# Editing a nanobody against an anti-sigma factor antagonist

The starting design was a 125-residue nanobody whose position on its target, an anti-sigma factor antagonist from Deferribacterales, could not be modelled with confidence.

Target sequence: MWEYKNEGGITTVITPPKSINYDTLEDFRKLVRELAESGCVKAVINMNRTIYIDSSGLGTLVKAAADLRHSGGDLRLAAVSPGITDILRITSLHKVLKVYKDTESALKSYG

Starting design: DVQLVESGGGLVQPGGSLRLSCAASGRTSNVVMTGWFRQAPGKEREFVVAILLGNRTEDAVSLEGRFTISRDNAKNTVYLQINSLRPEDTAVYYCASGERYTVGRRITPESFDYWGQGTLVTVSS

Predicted structure:
């Protein structure tokens, strides 16, 4: 299940479920729309519990990053597993998505 | 800390309508959810409705859509519109706010960090 909270009143930390796939992505798309509407457009995805992501999940993360960038923010990844890191490199998505060691580092990158 | 103050309670006739207000003050910038609960005499506090970021709402299915939540960000105030009032709606109504939300989990009193004092709604029988 997806969890979120605000940090410092301007940045939202989002925690995905264990698997990011077709069945869980609609909740995430709704959340991104809510963030854009509320003006909380600086997001960190805390991937510390996520062990699986399929191509639909990757595409959705890229689209969300683009949407938030268009609104003056961004979407940045934190605590990505070695397996998912390899997938990002193989697909060249590491060139599009900013990845940080942990949520603290990703939060600092906004400021 | 966040302080919440409810107002607008009172005595109403069955079938009538009432609007409650919840004014928020303090460090409200981290709030992601504001909601309403009610507690009838001798019963536990029960969830009525909540509003999330982006104005998405979650309501208790058993209340048949008679309860509508809205938000005025300029006034830092959340409203509860109660329509088609019934004697069983008689309760103290509480406003609450929380700094975290988990999609798909049931909303309970433990989901909220800050609470108002409550406002009494009495529906005459």
């Amino acid at each position: 299940m997806w969890e979120y909270k605000n940090e410092g009143g301007i940045t939202t930390v989002i925690t995905p479920p264990k698997s990011i796939n077709y069945d869980t992505l609609e909740d995430f798309r709704k959340l991104v729309r809510e963030l854009a509407e509320s003006g909380c457009v600086k997001a960190v995805i805390n991937m510390n519990r996520t062990i699986y992501i399929d191509s639909s999940g990757l595409g959705t993360l890229v689209k969300a990053a683009a949407d938030l960038r268009h609104s003056g923010g961004d979407l940045r990844l934190a605590a990505v597993s070695p397996g998912i890191t390899d997938i990002l490199r193989i697909t060249s998505l590491h060139k599009v998505l900013k990845v940080y060691k942990d949520t603290e580092s990703a939060l600092k990158s906004y400021g | 800390d966040v302080q919440l103050v409810e107002s607008g309670g009172g005595l109403v006739q069955p079938g009538g309508s009432l609007r409650l207000s919840c004014a928020a003050s303090g460090r409200t910038s981290n709030v992601v959810m504001t909601g309403w609960f009610r507690q009838a005499p001798g019963k536990e506090r029960e969830f009525v409705v909540a509003i999330l970021l982006g104005n998405r709402t979650e309501d208790a299915v058993s209340l048949e859509g008679r309860f509508t939540i809205s938000r005025d960000n300029a006034k830092n105030t959340v409203y509860l519109q109660i329509n088609s009032l019934r004697p069983e709606d008689t309760a103290v109504y509480y406003c609450a706010s929380g700094e975290r939300y988990t999609v798909g989990r049931r909303i309970t009193p433990e989901s909220f960090d800050y609470w108002g004092q409550g406002t009494l709604v009495t529906v005459s029988s």

All structures and changes in binding described here were computed, and none was confirmed by measurement. Residues are numbered sequentially along each chain, without an antibody numbering scheme. Each trial edited the binder's recognition loops (CDRs) and was compared with the parent sequence, meaning the best design up to that point.

## Trial 1: V32W/Y101W

V32W/Y101W was a predicted loss for binding. It put tryptophan, the largest side chain, into both CDR1 and CDR3. Tryptophan can bury a broad surface where there is room, but neither design had a reliable placement from which to judge the fit.

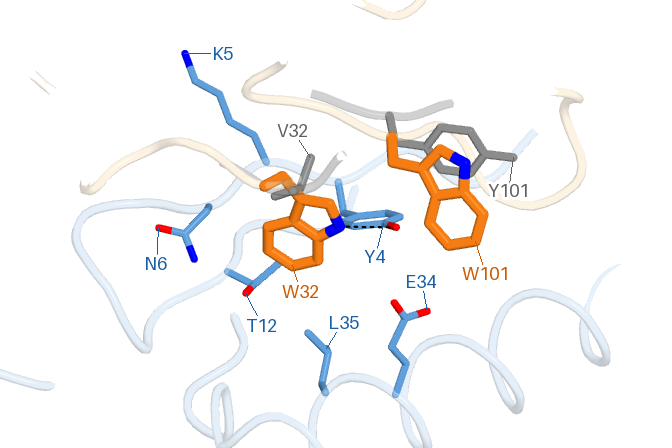
V32W/Y101W is shown with target Tyr4, Lys5, Asn6 and Glu34, with old side chains gray, new ones orange and target residues blue. Here and below, any dashes link polar atoms that lie close in one sampled model; the text goes by what most predictions agree on, which may be fewer bonds.

## Trial 2: G104V

Given G104V, the variant was expected to fall short of the parent sequence in binding. Replacing glycine with branched valine may have restricted the CDR3 backbone, although no dependable contacts were available to support this.

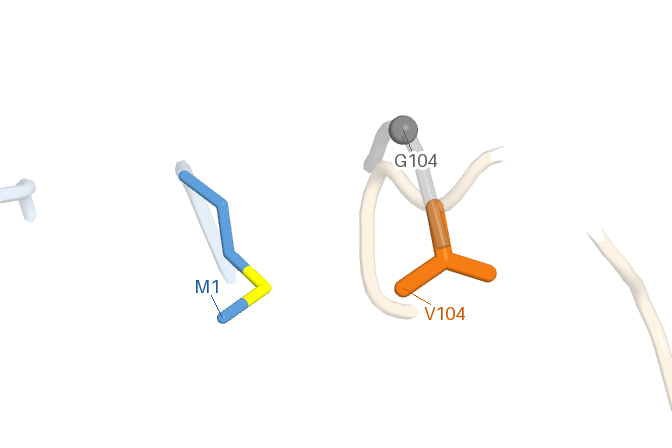
G104V is shown beside target Met1.

## Trial 3: R105F

The predicted effect of R105F was to weaken binding. CDR3 exchanged a flexible, positively charged side chain for an aromatic ring. The binder's placement stayed uncertain, leaving the cause open.

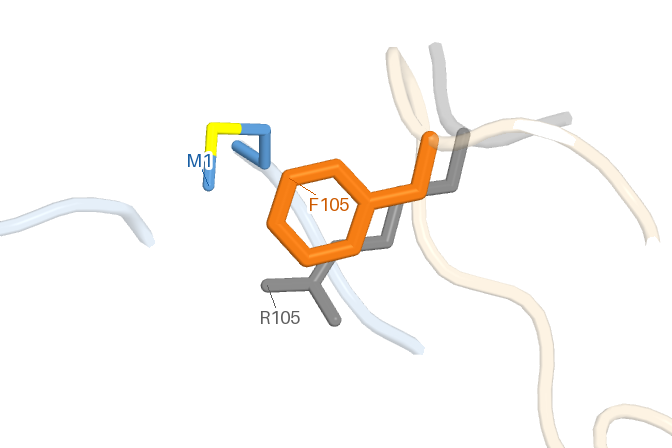
R105F appears with target Met1.

## Trial 4: R56K/Y101L

R56K/Y101L left the nanobody a weaker binder in the prediction. Lysine preserved the positive charge in CDR2, while leucine replaced an aromatic side chain in CDR3 with an aliphatic one. No trustworthy interface emerged to explain the loss.

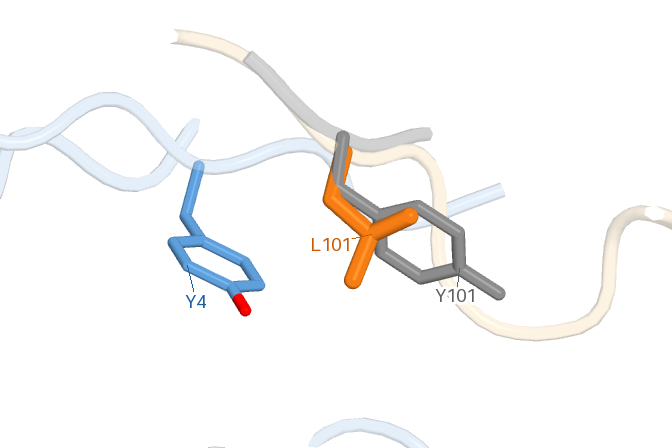
Y101L is shown with target Tyr4.

## Trial 5: Y101W/R105V

Y101W/R105V was predicted to make a worse binder. It enlarged a ring and removed a charge in CDR3 without settling the binder's position. Both variants carrying Trp101 had now lost, but each had a second edit that could have been responsible.

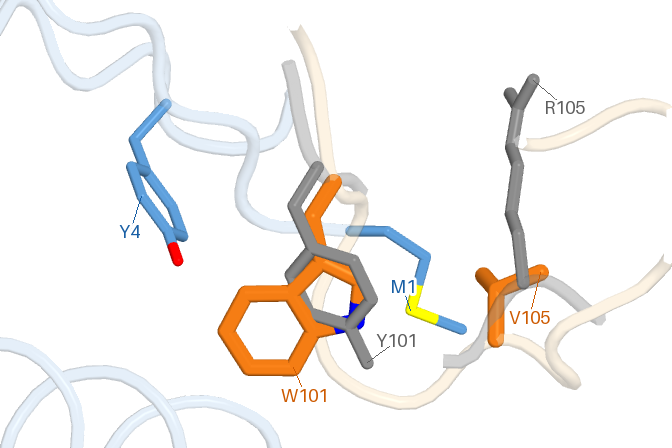
Y101W/R105V appears with target Met1 and Tyr4.

## Trial 6: G54K

Under G54K, the interface was expected to weaken. A long, charged side chain replaced a CDR2 glycine. With the binding geometry unresolved, the effects of bulk, charge and lost flexibility could not be separated.

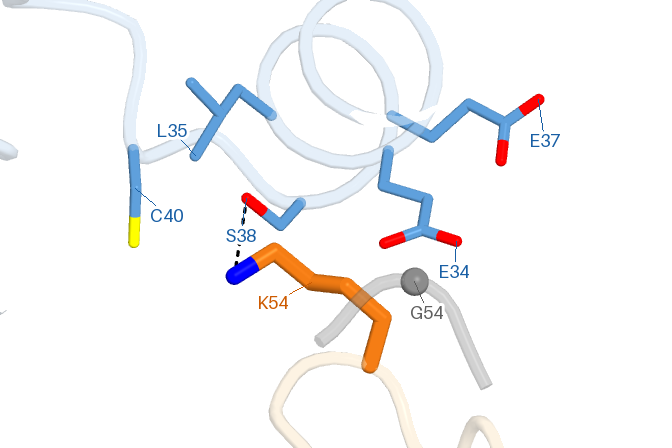
G54K is shown among target Glu34, Leu35, Glu37, Ser38 and Cys40.

## Trial 7: L53M/R100Q

L53M/R100Q was a computed loss for binding. Methionine made a hydrophobic CDR2 side chain more flexible, and glutamine removed a positive charge from CDR3. The complex remained too uncertain to interpret.

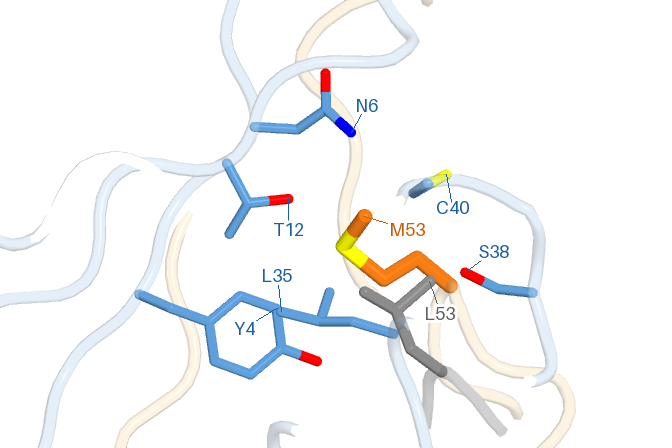
L53M appears with target Tyr4, Asn6, Ser38 and Cys40.

## Trial 8: E99Q/T102E

Given E99Q/T102E, the variant was expected to bind less well than the parent sequence. The pair effectively moved a negative charge along CDR3, from position 99 to 102, but neither site had identifiable partners.

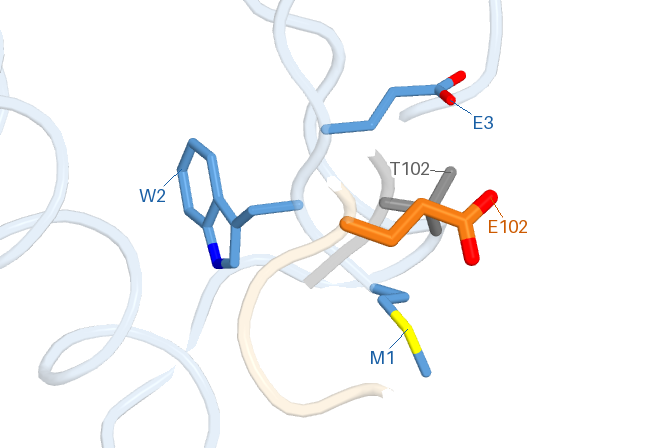
T102E is shown with target Met1, Trp2 and Glu3.

## Trial 9: S29G/R100Y

What S29G/R100Y did to predicted binding was weaken it. Glycine allowed more backbone freedom in CDR1, and tyrosine replaced a CDR3 charge with a ring. No reliable contacts accounted for the result, and the starting design remained the parent sequence.

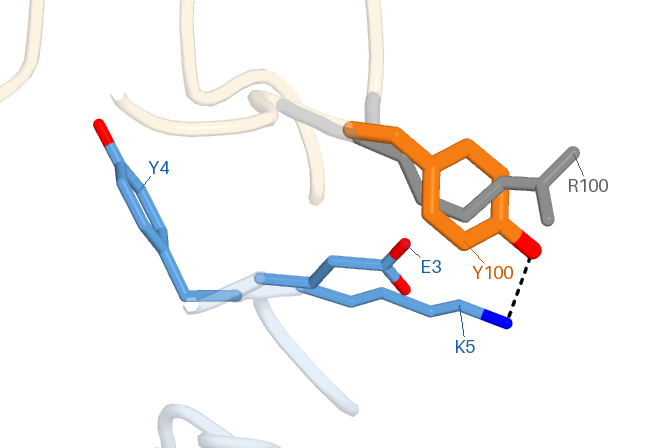
R100Y appears beside target Glu3, Tyr4 and Lys5.

## Trial 10: R56K/Y101V

R56K/Y101V left the nanobody a stronger predicted binder, and this variant became the parent sequence. The complex could now be modelled with confidence. Binder Val101 rested against target Tyr4 and formed backbone-to-backbone hydrogen bonding with it. Binder Lys56 made a salt bridge with Glu34 on a target helix.

Target Tyr4 lies in a strand, and valine, which branches close to the backbone, favors the extended shape needed to pair with one. That may explain the contrast with trial 4, which differed only in having leucine at position 101. The contribution of R56K was not isolated.

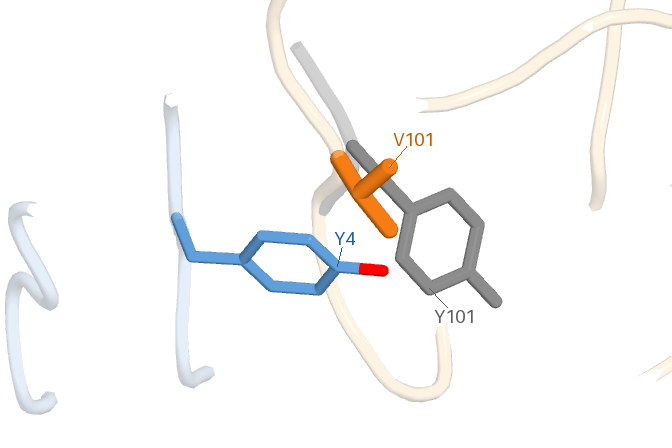
Y101V is shown with target Tyr4.

## Trial 11: G54S

G54S was predicted to make a far better binder and was carried forward. Binder Gly54 had only grazed target Glu34, Glu37 and Ser38. Ser54 hydrogen-bonded to Glu34 through both backbone and side chain, and settled against Glu37. A small hydroxyl-bearing residue probably suited this acidic helix because it could engage a carboxylate without crowding it.

The surroundings shifted too. Binder Leu52 met target Glu34, the backbone of binder Leu53 hydrogen-bonded to that same glutamate, and binder Thr102 gained a hydrogen bond to target Glu3. In exchange, binder Val32, Leu53 and Lys56 lost close contact with target Lys5, Tyr4 and Glu34, respectively.

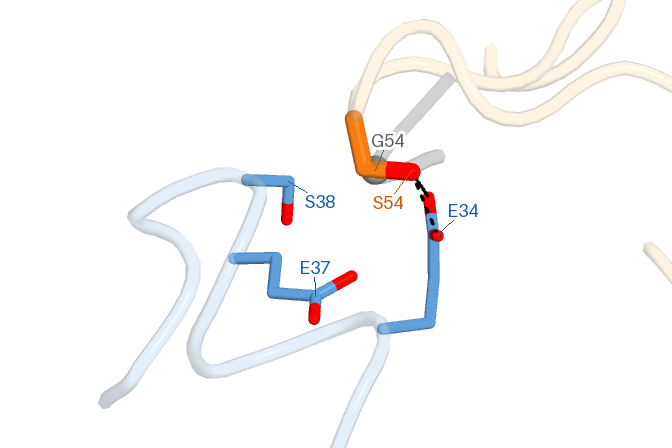
G54S appears with target Glu34, Glu37 and Ser38.

## Trial 12: V103I/R105P

Under V103I/R105P, the interface was expected to become far weaker. In the parent sequence, binder Val103 paired its backbone with target Trp2 and nestled among Trp2, Tyr4, Asp27 and Leu31, while binder Arg105 lay against target Met1. The variant could no longer be placed reliably. Isoleucine may have crowded the site, or proline may have distorted CDR3, and neither edit was kept.

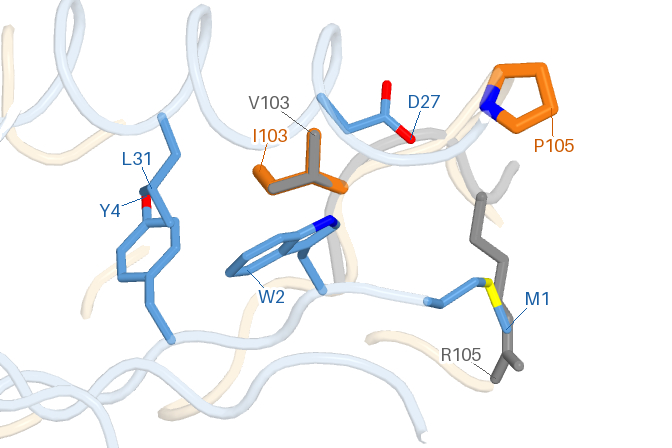
V103I/R105P is shown with target Met1, Trp2, Tyr4, Asp27 and Leu31.

## Trial 13: L53R/K56R

L53R/K56R was a predicted gain for binding, and both edits entered the parent sequence. Binder Arg53 retained the backbone hydrogen bond to target Glu34, added one to the backbone of target Gly9, and lay along target Ser38 and Cys40. Where binder Lys56 had only brushed Glu34, the restored Arg56 formed a salt bridge with target Glu37 and leaned on target Arg33 despite their like charges. Binder Glu99 also gained backbone pairing with target Asn6.

Arginine's reach and hydrogen-bond donors plausibly suited this polar surface, although the gain could not be assigned to either edit alone.

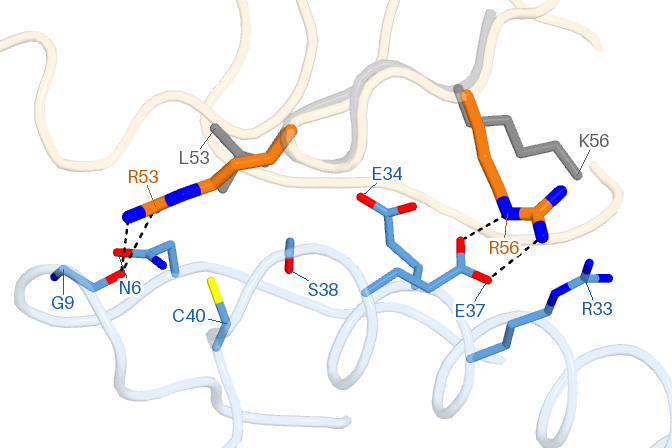
L53R/K56R appears with target Gly9, Arg33, Glu34, Glu37, Ser38 and Cys40.

## Trial 14: L52M/S54F

Given L52M/S54F, the variant was expected to fall far short of the parent sequence in binding. Binder Met52 lost leucine's contact with target Glu34 and scarcely reached target Tyr4. Binder Phe54 touched target Tyr4, Glu34, Leu35, Ser38 and Cys40 but gave up serine's hydrogen bonds. Binder Arg53 also lost its hold on Glu34 and Ser38.

New contacts elsewhere, including a salt bridge from binder Arg100 to target Glu3, did not compensate. The hydrogen bonding around Glu34 was probably worth more than the added hydrophobic contact.

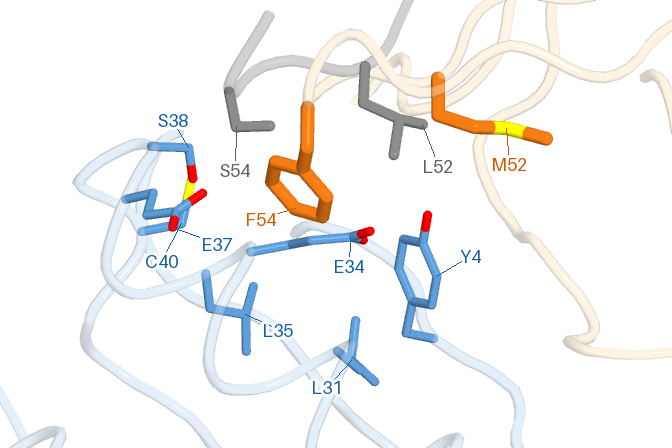
L52M/S54F is shown with target Tyr4, Glu34, Leu35, Ser38 and Cys40.

## Trial 15: R56N/G104L

The computed effect of R56N/G104L was to weaken binding greatly. Binder Asn56 hydrogen-bonded to target Glu34 and Glu37 but, being neutral, could not keep the salt bridge. Binder Leu104 met target Met1, whereas glycine had lightly touched target Asp27, and binder Val103 lost contact with target Tyr4. Either the missing charge or a disturbed CDR3 could explain the loss, and the latter would agree with trial 2.

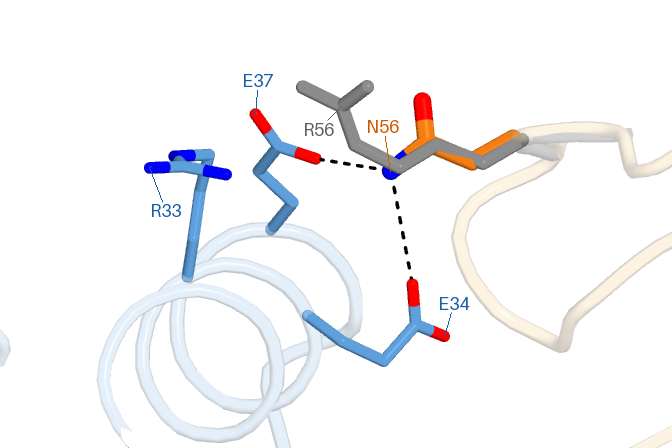
R56N appears with target Arg33, Glu34 and Glu37.

## Trial 16: S54G

S54G left the nanobody a far weaker predicted binder. Glycine lost serine's hydrogen bonds to target Glu34 and only skimmed target Ser38. Binder Leu52 also let go of Glu34, and binder Arg53 of both Glu34 and Ser38. This single reversal mirrored trial 11, suggesting that Ser54 helped hold the neighboring stretch of CDR2 against the helix.

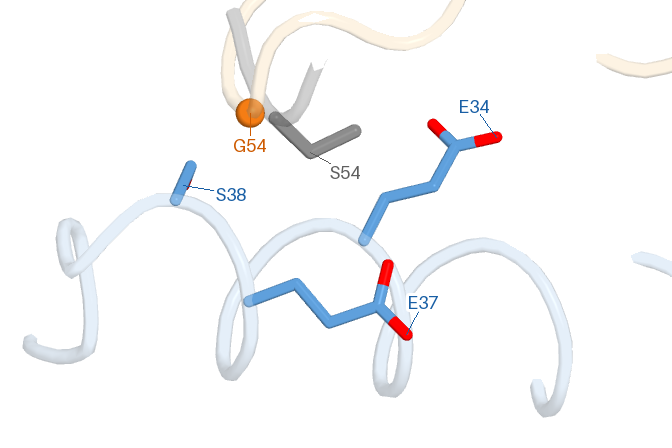
S54G is shown with target Glu34, Glu37 and Ser38.

## Trial 17: V101N/V103P

V101N/V103P was predicted to be a roughly neutral change and was not kept. Binder Asn101 preserved valine's contacts with target Tyr4 and added a hydrogen bond to it. Binder Pro103, lacking an amide hydrogen, lost the backbone bond to target Trp2. It stayed against target Tyr4 and Leu31 but left Asp27, and binder Thr102 lost its bond to target Glu3. Gains and losses may have cancelled.

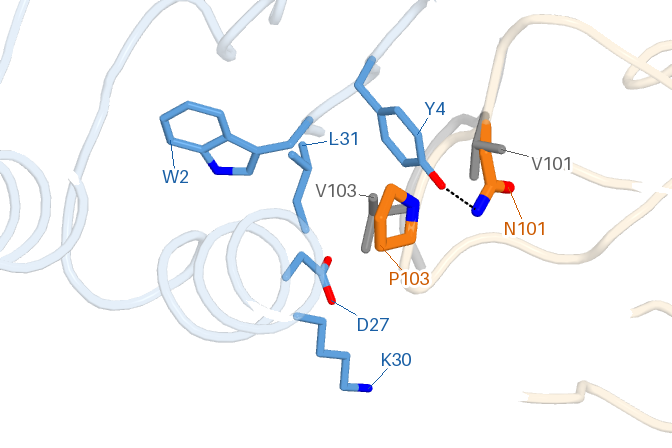
V101N/V103P appears with target Trp2, Tyr4, Asp27 and Leu31.

## Trial 18: R100V

Under R100V, the interface was expected to be about as strong as before, so the parent sequence stood. Binder Arg100 had rested on target Lys5, whereas valine touched target Glu3. Binder Arg53 lost contact with target Ser38, and binder Glu99 lost its pairing with target Asn6. The contacts did not show why these losses cost so little.

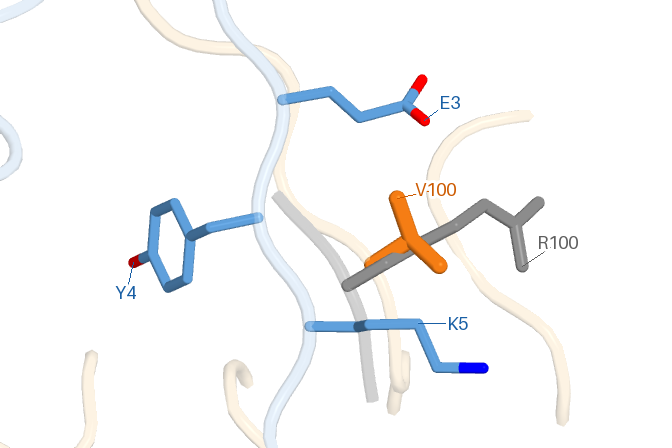
R100V is shown with target Glu3, Tyr4 and Lys5.

## The resulting design

The best design came from trial 13 and was predicted to bind far better than the start. Its net edits were L53R/G54S/Y101V, since position 56 had returned to arginine.

Final design: DVQLVESGGGLVQPGGSLRLSCAASGRTSNVVMTGWFRQAPGKEREFVVAILRSNRTEDAVSLEGRFTISRDNAKNTVYLQINSLRPEDTAVYYCASGERVTVGRRITPESFDYWGQGTLVTVSS

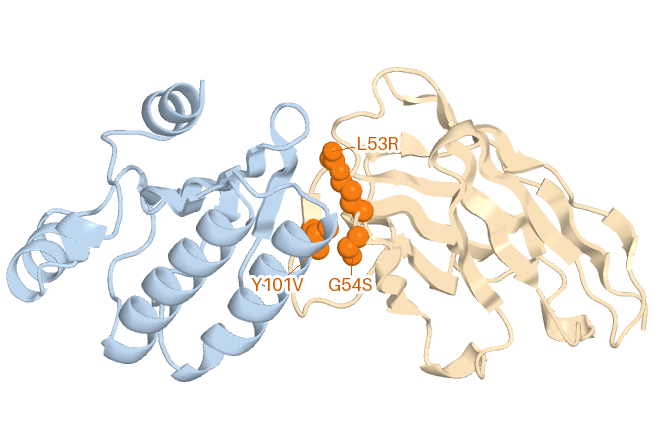
The whole final complex is shown with the target pale blue, the binder pale orange and the side chains that differ from the start as orange spheres.

## What this target wants from a binder

The predictions favored an extended CDR3 running along the target's N-terminal segment, with binder Glu99, Val101 and Val103 pairing their backbones with target Asn6, Tyr4 and Trp2. Compact side chains suited binder positions 101 and 103: valine served at both, asparagine and proline together did about as well, and leucine at 101 did worse. Position 100 accepted arginine or valine. CDR1 added support, with Asn30 bonding to the backbone of target Gly8 and Gly9, and Val32 touching target Tyr4 and Asn6.

Against the target helix, they favored a polar CDR2. The clearest preference was for small, hydrogen-bonding Ser54 facing target Glu34. Around it, binder Leu52 contacted that glutamate, Arg53 reached target Gly9, and Arg56 supplied a positive charge for target Glu37.

In the binder, the predictions argued against glycine or lysine at 54, valine in place of Gly104, and phenylalanine at 105. They also strongly disfavored L52M/S54F, V103I/R105P and R56N/G104L, though only as pairs. Overall, they favored backbone pairing and well-placed polar groups over added hydrophobic bulk.